Antibody mutations at a site on the FHA-domain protein FhaA

An arginine on a beta strand, with acidic and hydrophobic residues nearby, marks this site on FhaA, a conserved FHA-domain protein of Mycobacteriales. The binder is an antibody Fv. All structures and binding effects described here are computed, and none is measured.

Target sequence: MCPLALRARPSNDRLTPTKAVTGGYGSAGTSVTLQLDDGSGRTYQLREGSNIIGRGQDAQFRLPDTGVSRRHLEIRWDGQVALLADLNSTNGTTVNNAPVQEWQLADGDVIRLGHSEIIVRMH

Starting design: VH: QVQLQESGAELVRPGASVKLSCKASGYTFTNSDINWVKQRPGQGLEWIGNISPYDGDTNYNQKFKDKATLTVDKSSNTAYIQLSSPTSEDSAVYYCTRDTIALDYWGQGTTLTVSA VL: DIQLTQSPALMSASPGEKVTMTCSASSSVSFMYWYQQKPRSSPKPWIYLTSKLASGVPARFSGSGSGTSYSLTISSMEAEDAATYYCQQARGTQRTFGGGTKLELK

Folding the sequences together gives this model.
């Protein structure tokens, strides 16, 4: 079961949700922060667009976890919707203890990959 | 405004490699993947592959893995598709499109004609 | 990889008729995406995340489905709805389009 979605403000645009039909969404100015739950205090604020989480040196949020693939998952953020996709990772991805391939993130979701745990904060 | 401006129509002979371009503007080029889509006259859409302008990572439809090479030039905000050894089967419109939550902005398409 | 089969390939509808077209996936996906294309034009995003309407899409359009079975519905056909509609899946790193449903005004 997936929570819902939104994005940056294109005028007269093809993918901006209409206000009447969006189920779950952030308001203008919403931000999404990933909090690594390992005592380190590490956080990562999603940039608009693609955010790669993984062990690789080019990942936007690097995890030094050997159970995490180089490019493990992607979170795409458009200002309203944060959409998680597993990038065919070796060990898979769960959200709130459920295996996922694609998942619309909500505030308080717990992402697990390898031995790492990330808490989603939507403001 | 987000725009994807594709290069102009091309007429090539069979076997003559061709490179088509897609210049992005109105957003941060490295933040979103560029996808390429083929459409033959009167036919449907075929996904060719995508590329991350951030790190150059590519994914290809297996059908096109030996036909198409996707690249980007971050300094000019331009994505490219190179088609090797074109045949008449490669005559089509080629679209570039930006992938955010979905394929939200599309170029106008580049018509490639491979003459006999 | 995942193949999408759209049905029917071609259909006609009179103004005011309800229109439903389907998209079948060869294996389960989480979401379906739909694009409208008119002749000599680039595709336009139409429905994303299965059921959400892209900007400017009339409320008479809806999307639904789960798993391997998805549909696009027009509650009451309008002349400007005549177009070809493509479904698309985005699971993992691959993307796939369906073959399209061409909708004509009767």
């Amino acid at each position: 079961m997936c929570p819902l979605a939104l994005r940056a403000r294109p005028s007269n645009d093809r993918l901006t949700p209409t206000k009447a039909v969006t189920g779950g969404y952030g308001s203008a100015g919403t931000s999404v922060t990933l909090q690594l739950d390992d005592g380190s205090g590490r956080t990562y604020q999603l940039r608009e667009g693609s955010n790669i989480i993984g062990r690789g040196q080019d990942a936007q949020f690097r995890l030094p976890d050997t159970g995490v693939s180089r490019r493990h998952l992607e979170i795409r953020w458009d200002g309203q919707v944060a959409l998680l996709a597993d990038l065919n990772s070796t060990n898979g991805t769960t959200v709130n203890n459920a295996p996922v391939q694609e998942w619309q993130l909500a505030d308080g979701d717990v992402i697990r990959l390898g031995h790492s745990e990330i808490i989603v904060r939507m403001h | 405004q987000v725009q994807l401006q594709e290069s102009g129509a091309e007429l090539v002979r069979p076997g003559a490699s061709v490179k088509l371009s897609c210049k992005a503007s109105g957003y941060t080029f490295t933040n979103s993947d560029i996808n390429w889509v083929k459409q033959r006259p009167g036919q449907g859409l075929e996904w060719i592959g995508n590329i991350s302008p951030y790190d150059g990572d590519t994914n290809y439809n297996q059908k096109f893995k030996d036909k198409a090479t996707l690249t980007v030039d971050k300094s000019s905000n331009t994505a490219y598709i190179q088609l090797s050894s074109p045949t008449s089967e490669d005559s089509a419109v080629y679209y570039c499109t930006r992938d955010t939550i979905a394929l939200d902005y599309w170029g106008q398409g580049t018509t490639l004609t491979v003459s006999a | 990889d995942i193949q999408l089969t759209q049905s029917p390939a071609l259909m006609s509808a009179s103004p005011g008729e309800k229109v439903t077209m389907t998209c079948s996936a060869s294996s389960s996906v989480s979401f379906m995406y739909w694009y409208q294309q008119k002749p000599r034009s680039s595709p336009k995003p139409w429905i994303y995340l299965t059921s959400k309407l892209a900007s400017g899409v009339p409320a008479r359009f809806s999307g639904s489905g789960s798993g391997t079975s998805y549909s696009l519905t027009i509650s009451s056909m309008e002349a400007e709805d005549a177009a070809t509609y493509y479904c698309q899946q985005a699971r993992g790193t691959q993307r796939t389009f369906g073959g399209g449903t061409k909708l004509e005004l009767k």

Numbering is sequential along each chain rather than by an antibody scheme. Binder residues are labelled heavy-chain or light-chain, and unlabelled residues are the target's. Each step is compared with the baseline, the best design so far.

Step 1 mutates heavy-chain isoleucine 101 to leucine and light-chain alanine 90 to methionine. The isoleucine, in CDR-H3, rests against Arg76, Asp78 and Leu83, and the alanine grazes Glu102. The binder's predicted grip loosens. The leucine keeps those contacts and adds Val81, while the methionine only brushes Arg76 and Glu102. The pose shifts, but the contacts do not explain the loss.

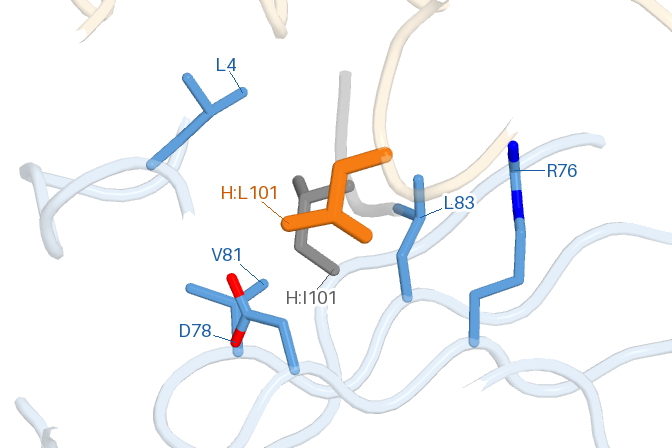
Heavy-chain isoleucine 101 to leucine beside Arg76, Asp78, Val81 and Leu83, with the old side chain gray, the new one orange and target residues blue. The close-ups each come from a single predicted structure, whose polar contacts are dashed; the text goes by what most predictions agree on, which may be fewer bonds.

Step 2 changes light-chain lysine 52 to tyrosine and light-chain arginine 95 to glutamate. The lysine grazes Gln104, and the arginine lies near the like-charged Arg76. Predicted binding is lower. The tyrosine hydrogen-bonds to Gln104, the glutamate finds no partner, and heavy-chain Asp33 pairs with Arg76. The pose shifts and heavy-chain Thr30 loses its backbone bond to Arg47, which may offset these gains.

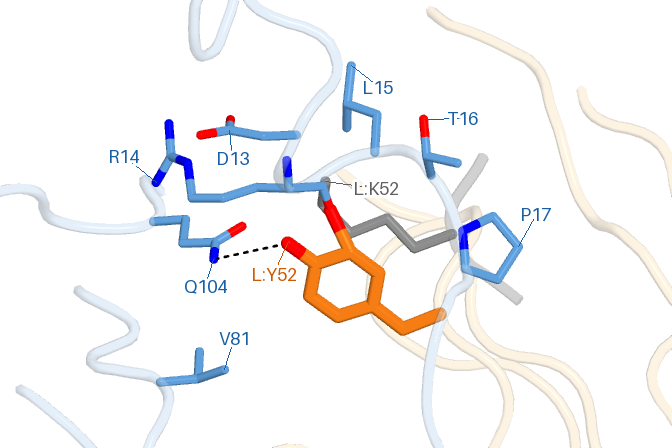
Light-chain lysine 52 to tyrosine, with Val81, Gln104 and target residues 13 to 17.

Step 3 changes light-chain phenylalanine 31 to serine and light-chain tyrosine 33 to phenylalanine, both in CDR-L1. The original phenylalanine lies against Leu83 and Glu102, and the tyrosine skims Leu83. Predicted affinity falls sharply. Neither replacement holds a contact and the binder adopts a different pose, suggesting that the lost ring helped anchor it.

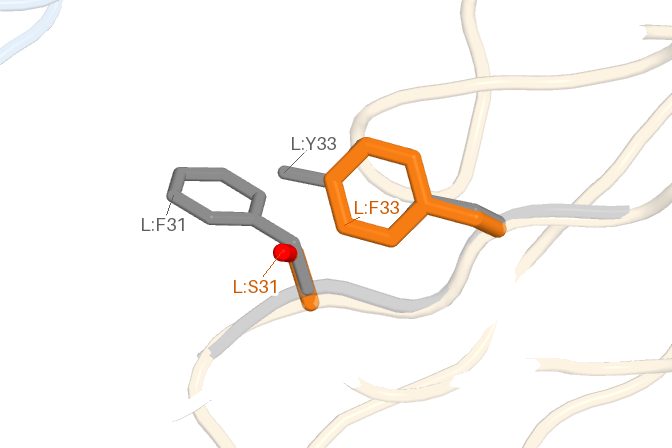
Light-chain phenylalanine 31 to serine and tyrosine 33 to phenylalanine, with the old binder laid onto the new pose.

Step 4 combines heavy-chain asparagine 31 to aspartate, light-chain phenylalanine 31 to isoleucine and light-chain leucine 53 to methionine. The asparagine hydrogen-bonds to Arg47 and the backbones of Glu48 and Ser50, the phenylalanine covers Leu83 and Glu102, and the leucine is free. Modelled binding comes out weaker than for the baseline. The aspartate forms a salt bridge with Arg47 but loses Glu48, and the isoleucine gives up Leu83. Either loss could outweigh the methionine's new contact with Lys19.

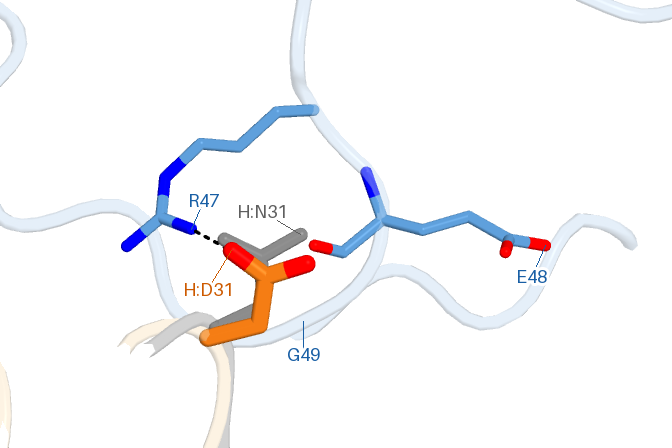
Heavy-chain asparagine 31 to aspartate, with Arg47, Glu48 and Gly49.

Step 5 changes heavy-chain aspartate 99 to glutamate, heavy-chain threonine 100 to arginine and light-chain serine 30 to lysine. The aspartate forms a salt bridge with Arg76, the threonine bonds to Arg76 through its backbone, and the serine touches Glu102. The computed verdict is a gain, and this variant becomes the baseline. Both Arg76 bonds persist, the arginine adds a salt bridge to Glu48, and the lysine meets Glu102 and Trp103, with a backbone bond to the former. Long, basic side chains plausibly suit these acidic edges of the site.

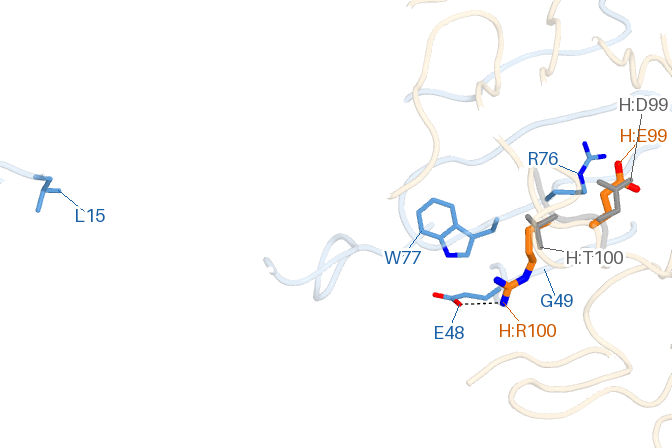
Heavy-chain threonine 100 to arginine and aspartate 99 to glutamate, with Glu48, Gly49, Arg76 and Trp77.

Step 6 returns heavy-chain arginine 100 to threonine and changes light-chain glycine 92 to glutamine. The arginine engages Glu48, Gly49 and Arg76, and the glycine skirts Asp86, Leu87 and Asn88. The pair is predicted to weaken the interaction greatly. The threonine keeps only the Arg76 bond, the glutamine has no steady contact, and heavy-chain Asp57 leaves Arg71. Heavy-chain Arg98 takes over the Glu48 salt bridge, apparently without compensating.

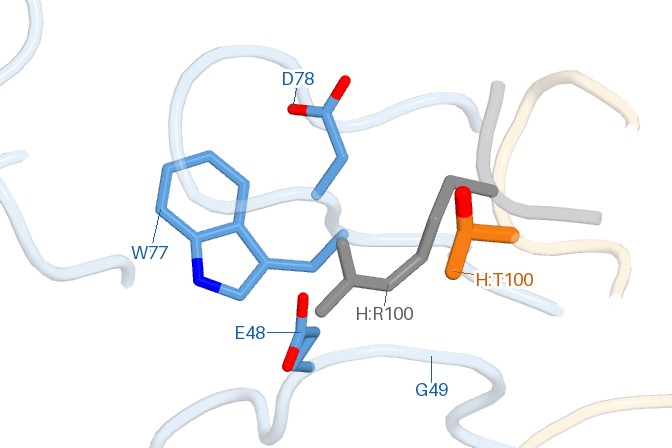
Heavy-chain arginine 100 to threonine, with Glu48, Gly49, Trp77 and Asp78.

Step 7 mutates light-chain phenylalanine 31 to methionine, glycine 92 to serine and threonine 93 to isoleucine. The phenylalanine covers Leu83, Glu102 and Trp103, and the glycine borders Leu87 and Asn88, which the threonine contacts directly. The expected grip is much looser. No reliable pose emerges, so the cause is uncertain, though isoleucine cannot replace the threonine's hydrogen bond to Asn88.

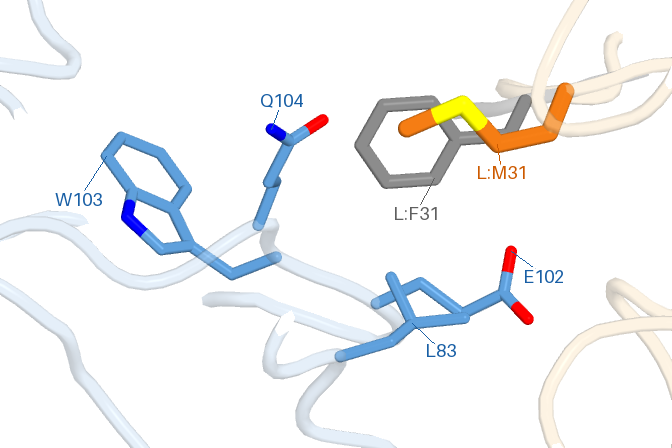
Light-chain phenylalanine 31 to methionine, with Leu83, Glu102, Trp103 and Gln104.

Step 8 changes heavy-chain serine 32 to methionine, heavy-chain isoleucine 101 to lysine and light-chain phenylalanine 31 to glycine. The serine grazes Gly49, while the other two flank Leu83, reaching Val81 and Trp103 respectively. Predicted binding is far lower. The pose is again too uncertain to read, but stripping hydrophobic cover from Leu83 and placing a lysine near Arg76 are plausible costs.

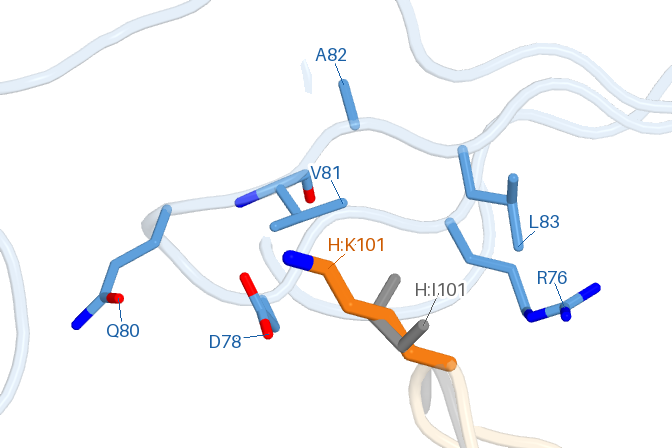
Heavy-chain isoleucine 101 to lysine, laid onto the earlier design's pose, with Arg76, Asp78, Val81 and Leu83.

Step 9 changes heavy-chain aspartate 57 to tyrosine and light-chain phenylalanine 31 to tyrosine. The aspartate, in CDR-H2, forms a salt bridge with Arg71, and the phenylalanine covers Leu83, Glu102 and Trp103. Predicted affinity goes up, and both mutations join the baseline. Heavy-chain Tyr57 lies against Arg71 without the salt bridge. Light-chain Tyr31 keeps the ring contacts and hydrogen-bonds to the Gln104 backbone, a likely benefit of its hydroxyl, though neither mutation is tested alone.

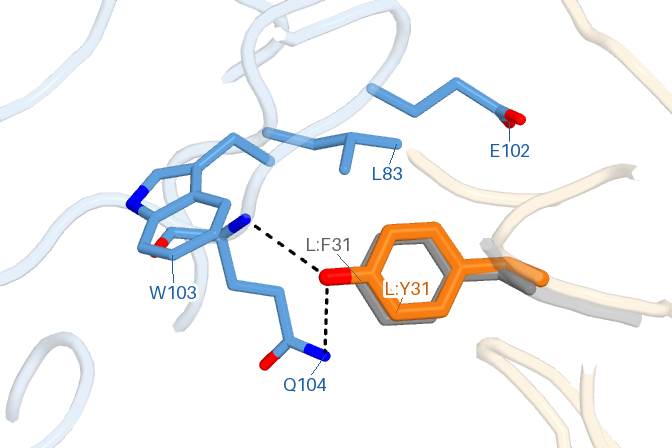
Light-chain phenylalanine 31 to tyrosine, with Leu83, Glu102, Trp103 and Gln104.

Step 10 pairs heavy-chain asparagine 31 to aspartate with light-chain arginine 95 to tyrosine. The asparagine bonds to Arg47, Glu48 and Ser50, and the arginine sits near Arg76. Modelled binding comes out much weaker than for the baseline. The tyrosine only skims Arg76, and the aspartate again trades the Glu48 bond for an Arg47 salt bridge. That trade may be costly because aspartate, unlike asparagine, cannot donate a side-chain hydrogen bond to a backbone carbonyl.

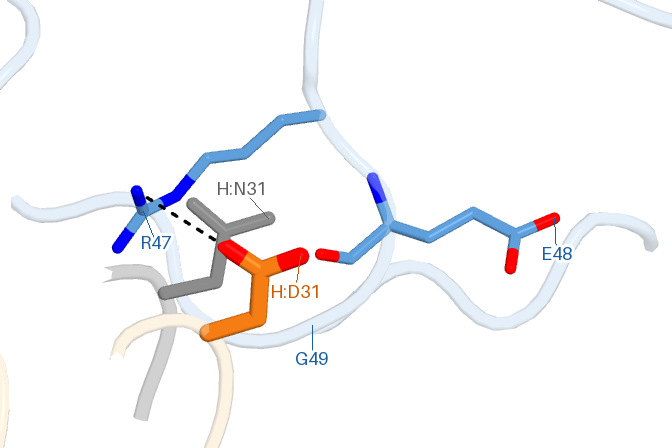
Heavy-chain asparagine 31 to aspartate, with Arg47, Glu48 and Gly49.

Step 11 combines heavy-chain aspartate 33 to proline, heavy-chain serine 52 to tyrosine and light-chain glutamine 94 to leucine. The aspartate lies near the like-charged Glu74, and the others have no steady contact. The predicted result is a gain, and the baseline takes all three. The tyrosine rests on Ser50 and Glu74 and hydrogen-bonds to the latter, the proline grazes Ser50, and the leucine stays free. Replacing a repulsion at Glu74 with a hydrogen bond probably helps.

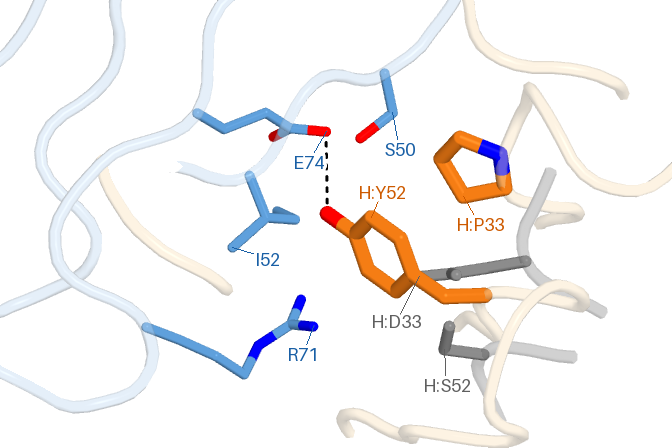
Heavy-chain serine 52 to tyrosine and aspartate 33 to proline, with Ser50, Ile52, Arg71 and Glu74.

Step 12 changes heavy-chain tyrosine 52 to phenylalanine, light-chain tyrosine 31 to arginine and light-chain tyrosine 33 to serine. The first two hydrogen-bond to Glu74 and Gln104 respectively, and the third skims Leu83. These mutations are expected to weaken the interaction greatly. Both hydrogen bonds disappear, and the serine makes no steady contact. The arginine's new salt bridge with Glu102 seems a poor exchange, especially as light-chain Lys30 loses its hold there.

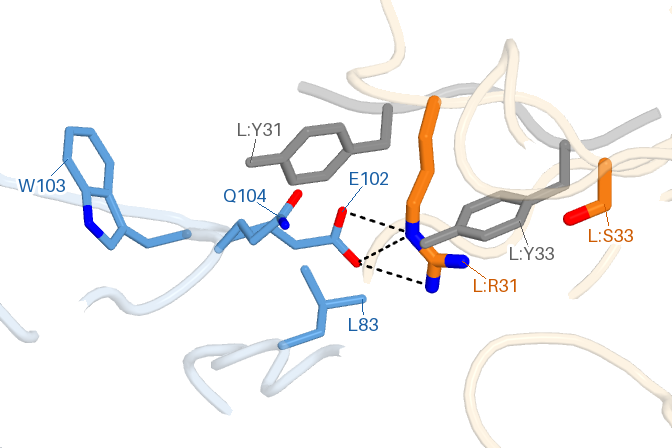
Light-chain tyrosine 31 to arginine and tyrosine 33 to serine, with Leu83, Glu102, Trp103 and Gln104.

Step 13 mutates heavy-chain tyrosine 57 to glycine and light-chain arginine 91 to glycine. The tyrosine lies against Arg71, and the arginine against Gln101 and Glu102. The predicted grip loosens. Only a slight touch on Glu102 remains from these positions and the pose shifts, so lost side-chain packing is the likely cause.

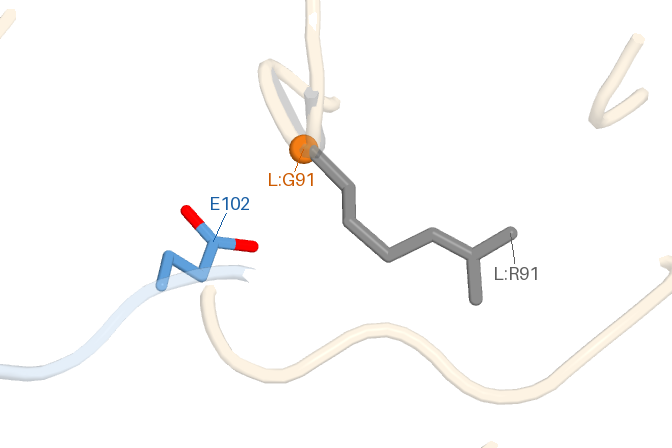
Light-chain arginine 91 to glycine near Glu102, with the old binder laid onto the new pose.

Step 14 changes heavy-chain tyrosine 52 to leucine and heavy-chain isoleucine 101 to leucine. The tyrosine engages Ser50 and Glu74, and the isoleucine covers Arg76, Asp78, Val81 and Leu83. Computed binding is far lower. Heavy-chain Leu52 touches the target's Ile52 instead, and heavy-chain Leu101 keeps its packing but loses a backbone bond to Arg76. Hydrophobic bulk alone appears insufficient at these positions.

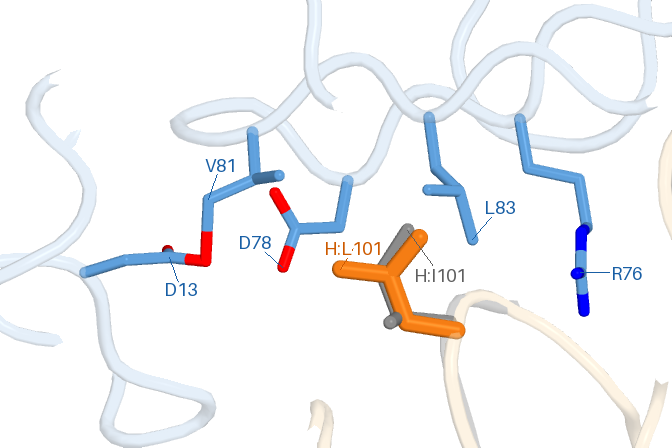
Heavy-chain isoleucine 101 to leucine near Arg76, Asp78, Val81 and Leu83, with the old binder laid onto the new pose.

Step 15 mutates heavy-chain tyrosine 52 to isoleucine, isoleucine 101 to valine and tyrosine 105 to arginine. The first two engage Glu74 and the patch from Arg76 to Leu83 respectively, and the third is free. Predicted affinity goes down. The new isoleucine loses Glu74, and the arginine finds no partner. The shorter valine stops packing against Arg76 but keeps the backbone bond, which may explain why the loss is milder than in step 14.

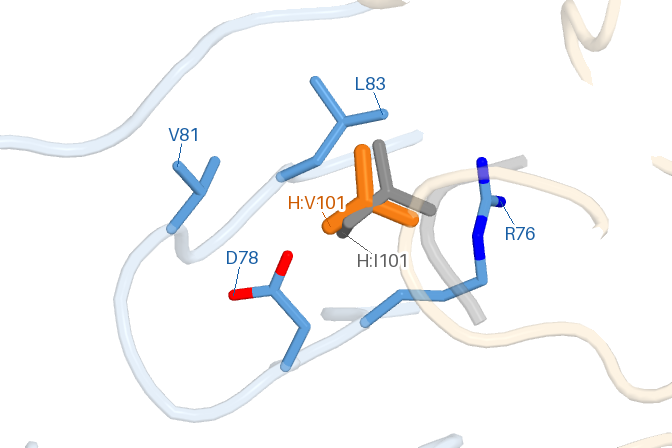
Heavy-chain isoleucine 101 to valine, with Arg76, Asp78, Val81 and Leu83.

Step 16 combines heavy-chain tyrosine 57 to lysine, light-chain tyrosine 31 to asparagine and light-chain glycine 92 to lysine. The tyrosines cover Arg71 and the surface of Leu83, Glu102 and Gln104 respectively, and the glycine borders Leu87. Modelled binding comes out much weaker than for the baseline. The asparagine only hydrogen-bonds to Glu102, light-chain Lys92 reaches Gln101, and heavy-chain Lys57 lies against the like-charged Arg71. Lost ring packing and charge repulsion may both contribute.

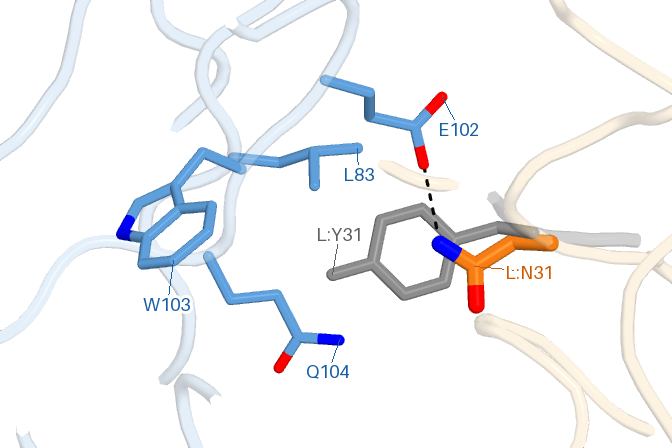
Light-chain tyrosine 31 to asparagine, with Leu83, Glu102, Trp103 and Gln104.

The best design carries the mutations of steps 5, 9 and 11. It is predicted to bind far better than the starting design, and its interface is modelled with confidence.

Final design: VH: QVQLQESGAELVRPGASVKLSCKASGYTFTNSPINWVKQRPGQGLEWIGNIYPYDGYTNYNQKFKDKATLTVDKSSNTAYIQLSSPTSEDSAVYYCTRERIALDYWGQGTTLTVSA VL: DIQLTQSPALMSASPGEKVTMTCSASSSVKYMYWYQQKPRSSPKPWIYLTSKLASGVPARFSGSGSGTSYSLTISSMEAEDAATYYCQQARGTLRTFGGGTKLELK

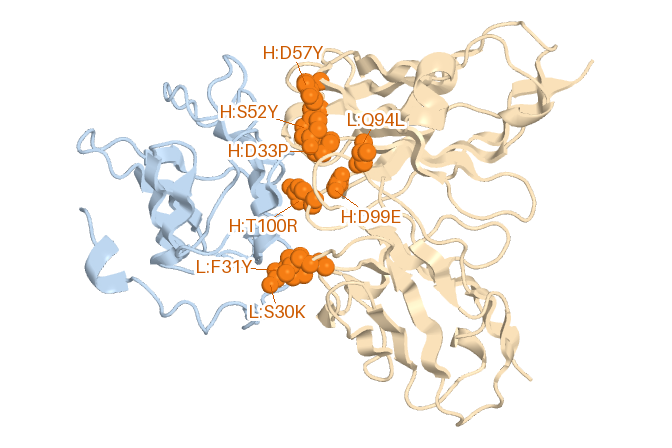
The final complex, with the target pale blue, the binder pale orange and side chains that differ from the start as orange spheres.

Because every step combines mutations, preferences at single positions are inferences. At the centre of the site, the predictions favor an acid at heavy-chain 99 for Arg76, arginine at heavy-chain 100 for Glu48, and isoleucine at heavy-chain 101 over Val81 and Leu83. Around these, they favor tyrosines at light-chain 31 and heavy-chain 52, which both pack and hydrogen-bond, to Gln104 and Glu74 respectively. Supporting contacts come from heavy-chain Asn31 at the Glu48 and Ser50 backbones, heavy-chain Asp55 and Tyr57 at Arg71, light-chain Lys30 and Arg91 at Glu102, and light-chain Thr93 at Asn88.

The predictions disfavor non-aromatic residues at light-chain 31, loss of the tyrosine at heavy-chain 52, substitutes for heavy-chain Ile101, aspartate at heavy-chain 31 and larger residues in place of light-chain Gly92. They also caution against trading an established hydrogen bond or ring contact for a new salt bridge.